# An antibody Fv against ParE, mutation by mutation

The target was plasmid stabilization system protein ParE from Methylobacteriaceae.

Target sequence: MRLRLTRPAASQLDKVLAYLDRRNPQGARKVQQRLGAAMDLLLHHPFAGSRTARPGIRRLMARPYPYAITYQVAANEIVILGIRHTARRPQP

Starting Fv, numbered sequentially along each chain: VH: QVQLVQSGAEVKKPGASVKVSCKAFGYTFTEHYLHWVRQAPGQGLEWVGWINPEDGNTNYAQKFQGRVTMTRDTSISTAYMELSRLRSDDTAVYYCARRGGGGIAFDIWGQGTMVTVSS VL: DIQMTQSPSSVSASVGDRVTIACRASESISFWLNWYQQRPGKAPQLLIYAANILHSGVPSRFSGSGSGTDFTLTINSLQPEDFATYYCQQANLSPSTFGGGTKLEIK

The predicted pose of the binder on its target:
């Protein structure tokens, strides 16, 4: 089982961590570590995330931080589709 | 053009100090941590420490505690690393590097500054 | 401190070959591993960050894989400009530490 980020997901990760690093470096490292642990969980438990309205797309919360990972499970890989803040607004 | 430009090579005697500068171009200096990394001739990369240009906070590798001081001047977008009580095993190329690439990697490096410590 | 071990320390290969370089961390670093290329006499350049994300402008013949403690850099179809030393770096915990390097030489 392999894990990869799509280009949009990689860009979103970059934005999240760079934004946090600029304002709260210690918090940025903690969010980074939590996101890494969440992706590692998906390698061992691909279906740990909740189903979404879109078929085949799941969502895992990076508790206690307000970030969600959207992903899909393919034959031999986890594909991370997005990493987004869980605010009510439609975009960051 | 985003780049980091370092001061020229230095030759020092044991016991002296050296101060290397690193001037940033093409980006907002205070928005990225600057790291210092050194490389002895024929050897690998060794992390020295970082400075946050916004507030001047630093973090040094334990090996360099008490001998290294990192400072910056935001008015000229320049960082400095001063290493004191030099000894021959401090001979190395000293790099400054910007933290970028998702806030975890060094995406821009200076050209390096050779510091030679010899009797 | 997290110790990073690279293997092999050197490798000889020909243009067009496929090469893999390994990096092992002394404890889990999740996906927080970076790869750098250093040509002789030059500063290191970022190739890959977060184990498998290609830095902007890096050719697609470079790829990274792994998580936890075991990581691999793969170069498909070596080009003349790829003969250099490669370093991994963990970015999980301070102090950030580098592997000892792998020198890739032309056969």

All structures and binding outcomes here were computed, and nothing was measured.

## CDR-L3 and the VL framework

Round 1, VL S94T, was predicted to be beneficial and became the incumbent. Neither serine nor threonine made a steady contact from this CDR-L3 position, and VL W32 lost its packing against target L17, so the contacts did not explain the gain.

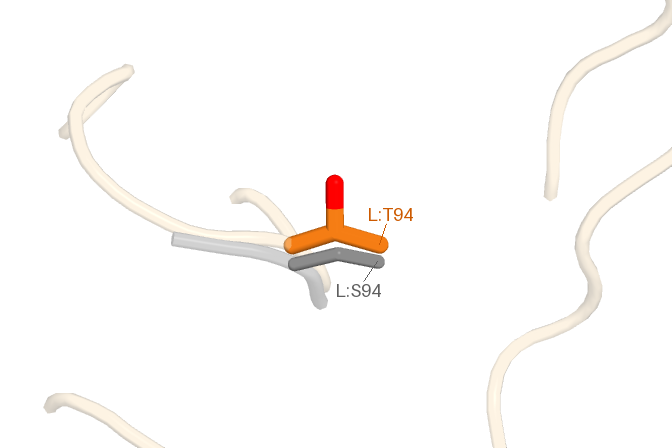
VL S94T, with no target residue near enough to draw; close-ups show old side chains in gray, new ones in orange and target residues in blue. In every panel, a dashed line is a polar contact in that particular model; only those that persist from model to model count as bonds in the text.

In round 2, VL Y49H/N92Y greatly reduced predicted binding and was discarded. Framework Y49 had packed against and hydrogen-bonded to target D14, while the N92 backbone had bonded to target Q33. The mutant could not be placed reliably on ParE, leaving its contacts and each mutation's share of the loss unknown.

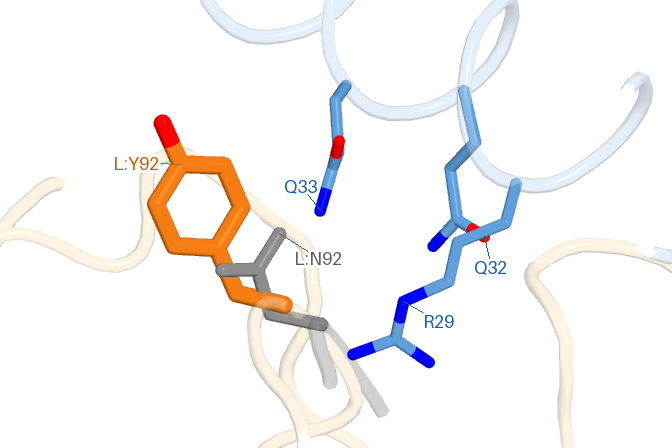
VL N92Y with target R29, Q32 and Q33.

## CDR-H3 and CDR-H1

Round 3, VH Y33R/G103L, gave a far better predicted binder and a new incumbent. In CDR-H1, R33 preserved the packing against target P25 and added a salt bridge to target D21. In CDR-H3, G103 had offered only a backbone hydrogen bond to target R29, whereas leucine lay against target L13, D14 and L17 and bonded to D14 through its backbone. Covering hydrophobic surface and pairing charges could both have helped.

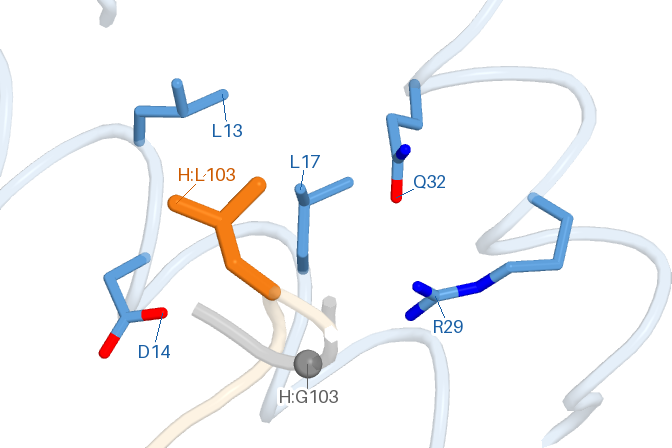
VH G103L with target L13, D14, L17, R29 and Q32.

VH G102S/I104G, in round 4, came out far behind in the prediction and was dropped. The G102 backbone had hydrogen-bonded to target D14 and R29, and I104 had rested against R29; their replacements merely grazed D14. The salt bridge from VH R99 to target D21 also disappeared. Glycine permits unusual backbone angles, so removing one and adding another may have reshaped CDR-H3.

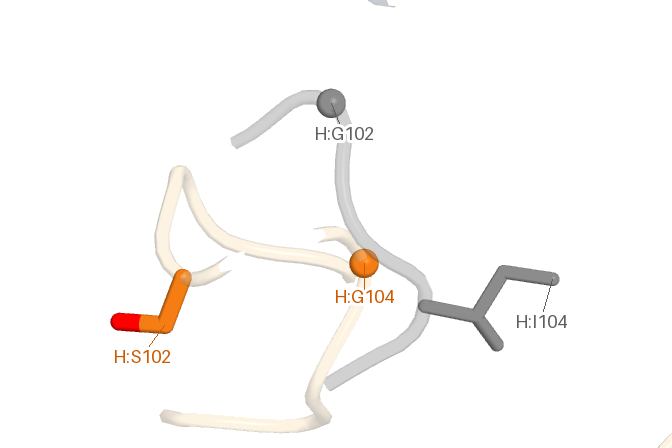
VH G102S/I104G, with the old binder overlaid on the new pose and no target residue near enough to draw.

## CDR-L1

With VL F31V/W32F in round 5, predicted binding improved, and this design became the incumbent. F31 had covered target L3, M39, D40 and L43, while valine met L5 and M39. F32 kept the tryptophan's packing against target L13 and Q32 and added L17, but gave up G36, M39 and a hydrogen bond to the Q32 backbone. Nearby, VL S28 and N52 gained hydrogen bonds to target D40 and the L5 backbone, respectively. Smaller hydrophobic side chains may have let VL settle more snugly.

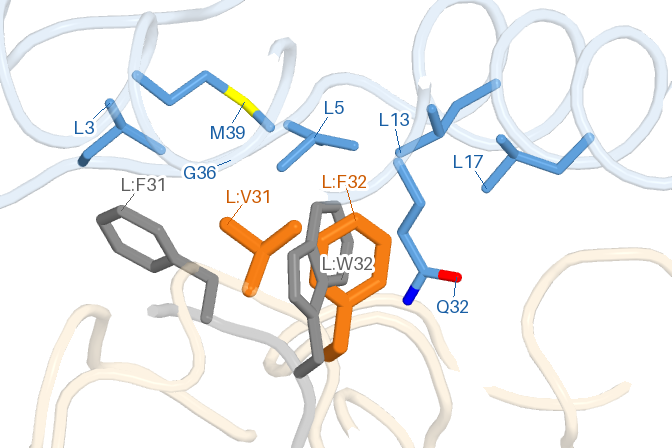
VL F31V/W32F with target L3, L5, L13, L17, Q32, G36 and M39.

## The rim of the interface

Round 6 paired VH E31L with VL N52S and was predicted to be neutral, so the incumbent stayed. VH residue 31 only brushed target R22 in either form. In CDR-L2, serine lost the asparagine's packing against target R4 and its bond to the L5 backbone, suggesting that these were dispensable.

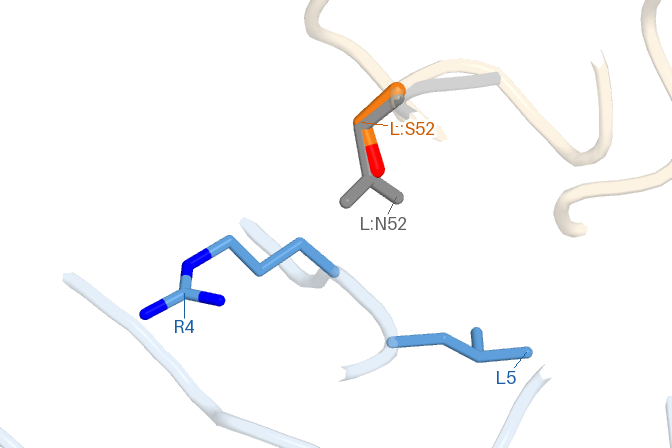
VL N52S with target R4 and L5.

VL L93H left predicted binding essentially unchanged in round 7 and was not kept. Both side chains scarcely reached target Q33 from CDR-L3, probably giving their different polarity little influence.

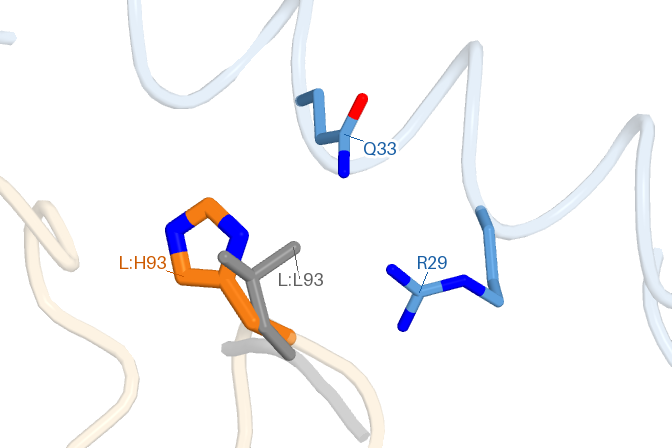
VL L93H with target R29 and Q33.

Round 8, VH T30E, came out level in the prediction and was set aside. This CDR-H1 threonine had skimmed target R22, and glutamate, despite its complementary charge, found no steady partner.

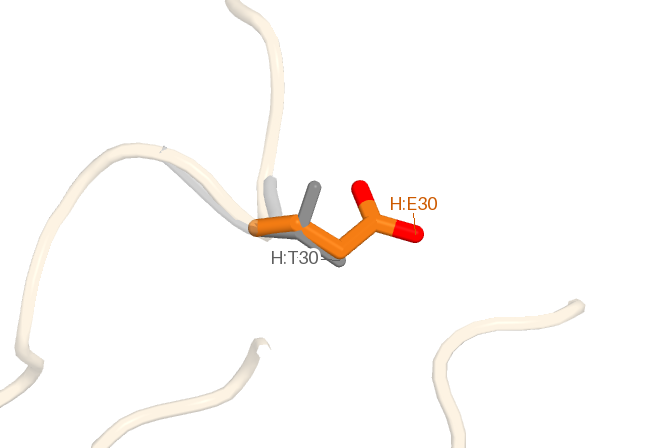
VH T30E, with no target residue near enough to draw.

## Around target L13 and L17

In round 9, VH E54Y/L103M was predicted to be neutral, and the incumbent remained. Tyrosine removed a CDR-H2 salt bridge to target R22, while methionine reproduced leucine's packing against target L13 and D14 and its backbone bond to D14. Another flexible hydrophobic side chain apparently served equally well, and the bridge seemed expendable.

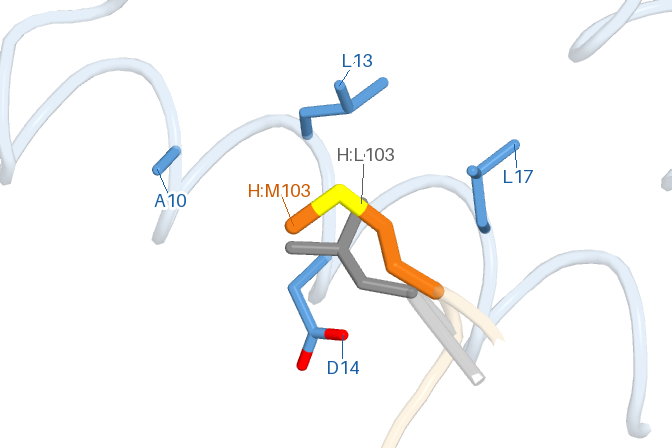
VH L103M with target A10, L13, D14 and L17.

Round 10, VL F32R/A91T, produced a far poorer predicted binder, which was rejected. Arginine touched and hydrogen-bonded to target Q32 but lost the ring's contacts with target L13 and L17. Threonine lost the backbone bond that A91 had made to target Q32. A charged group is a poor cover for leucines, which plausibly contributed, although neither mutation was tested alone.

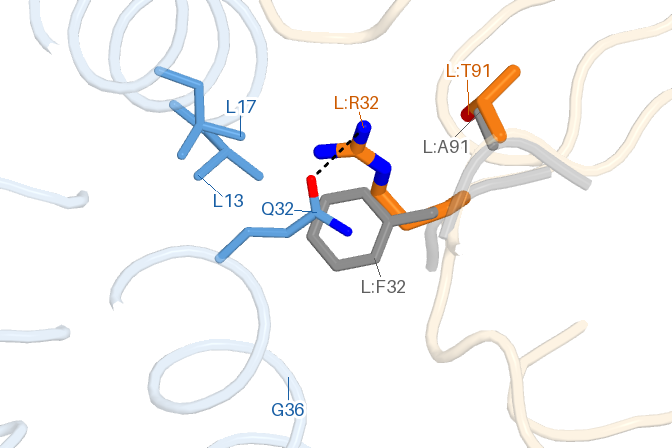
VL F32R/A91T with target L13, L17, Q32 and G36.

## The surrounding polar surface

VH E31D/R33Y, in round 11, left predicted binding about the same and was not adopted. Aspartate, like glutamate, hardly reached target R22, and restoring tyrosine removed the salt bridge from position 33 to target D21. This hinted that VH G103L had mattered more in round 3, though the changed background and second mutation prevented a clean comparison.

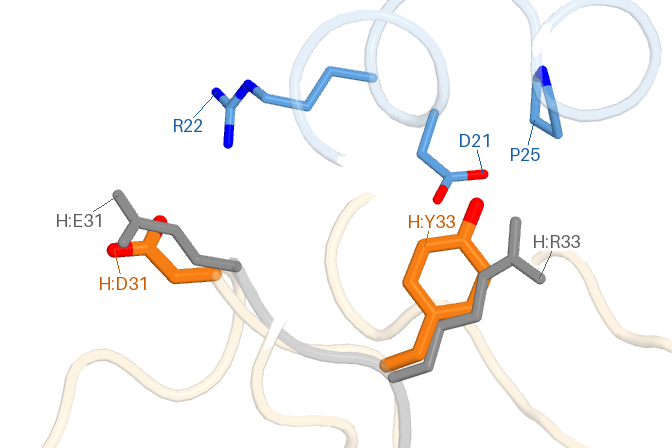
VH E31D/R33Y with target D21, R22 and P25.

Round 12 combined VH I104V with VL S28G and tied in the prediction with the incumbent, which stayed. Valine lost a marginal contact with target Q32, and glycine lost the CDR-L1 hydrogen bond to target D40. Water can often replace such a bond, perhaps explaining the tolerance.

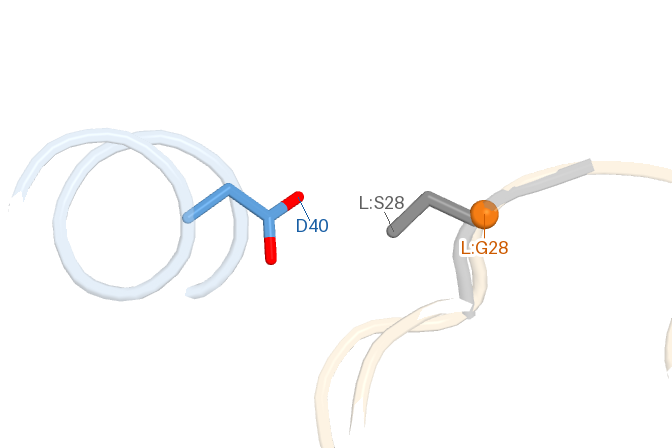
VL S28G with target D40.

In round 13, VH I104L was predicted to be neutral and was not retained. Isoleucine had grazed target Q32, and leucine grazed R29 and Q32, so the exact branching seemed unimportant.

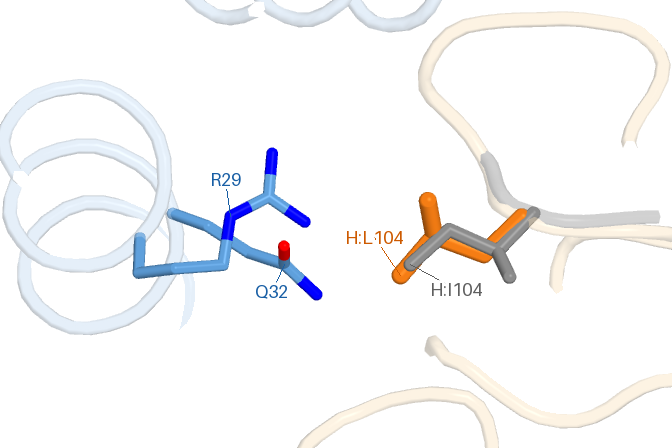
VH I104L with target R29 and Q32.

Round 14, VH R99N, gave a comparable predicted binder and left the incumbent in place. Asparagine lost the CDR-H3 salt bridge to target D21 and formed no steady contact. VH R33 also paired with D21 in the incumbent, so the two arginines may have been redundant.

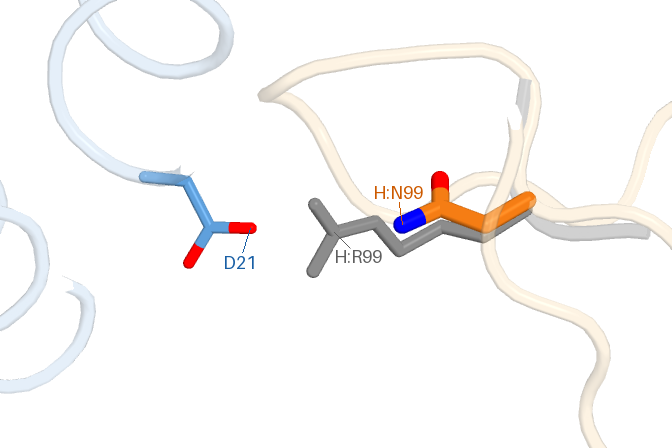
VH R99N with target D21.

## Backbone contacts in CDR-L2 and CDR-H3

After VL L54P in round 15, predicted binding was unchanged, as was the incumbent. Both residues hydrogen-bonded to target R7 through the backbone, which probably made the side chain secondary.

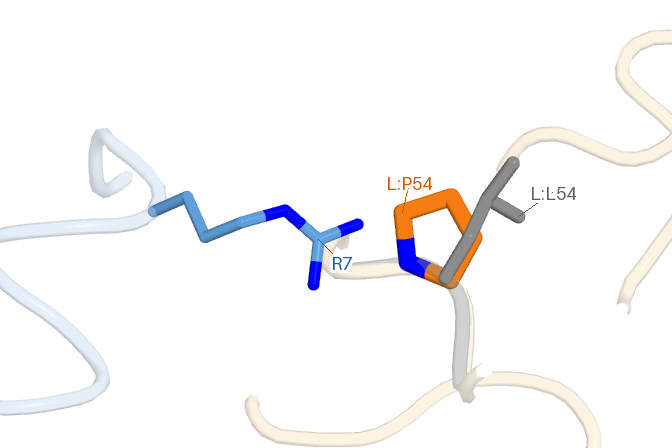
VL L54P with target R7.

Round 16, VH G102F with VL L54F, came out even in the prediction and was not carried forward. The backbone bonds to target D14 and R7 both survived, and VH F102 added packing against target L17, A18, D21 and Q32. The contacts did not explain why this brought no gain, but position 102 evidently did not require glycine.

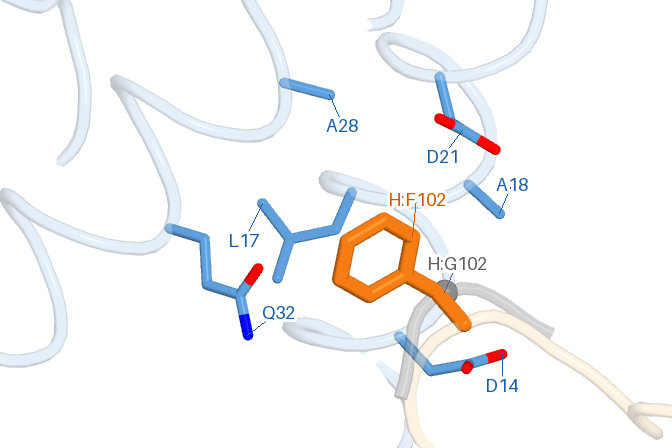
VH G102F with target D14, L17, A18, D21, A28 and Q32.

## The whole interface

The best design was the incumbent from round 5, a far better predicted binder than the start. It carried VH Y33R/G103L and VL F31V/W32F/S94T.

Final sequences: VH: QVQLVQSGAEVKKPGASVKVSCKAFGYTFTEHRLHWVRQAPGQGLEWVGWINPEDGNTNYAQKFQGRVTMTRDTSISTAYMELSRLRSDDTAVYYCARRGGGLIAFDIWGQGTMVTVSS VL: DIQMTQSPSSVSASVGDRVTIACRASESISVFLNWYQQRPGKAPQLLIYAANILHSGVPSRFSGSGSGTDFTLTINSLQPEDFATYYCQQANLTPSTFGGGTKLEIK

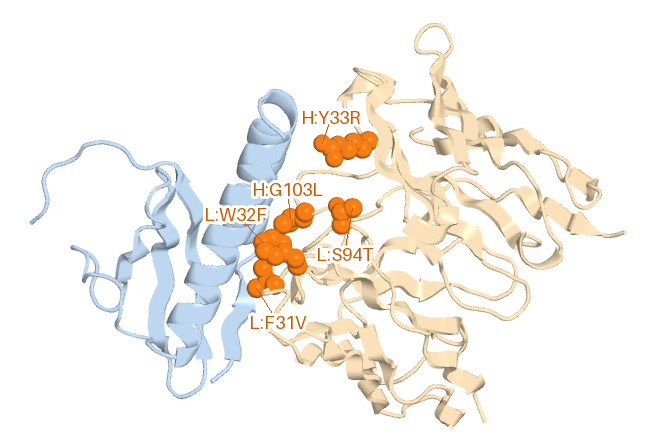
The final complex, with the target in pale blue, the binder in pale orange and side chains that differ from the start as orange spheres.

The predictions favored hydrophobic cover for target L13 and its surroundings: leucine or methionine at VH 103, and phenylalanine at VL 32 together with valine at VL 31, which reached target L5 and M39. Backbone hydrogen bonds framed this patch, from VH 102 and 103 to target D14 and from VL A91 to target Q32. Threonine was preferred to serine at VL 94 for no visible reason. Individual salt bridges to target D21 and R22 appeared optional, and VH 104 accepted isoleucine, valine or leucine.

The changes to avoid were identified only as pairs: VL Y49H/N92Y, VH G102S/I104G and VL F32R/A91T. The predictions therefore favored keeping VL Y49, A91 and N92, an aliphatic side chain over glycine at VH 104, and an aromatic ring over a charge at VL 32.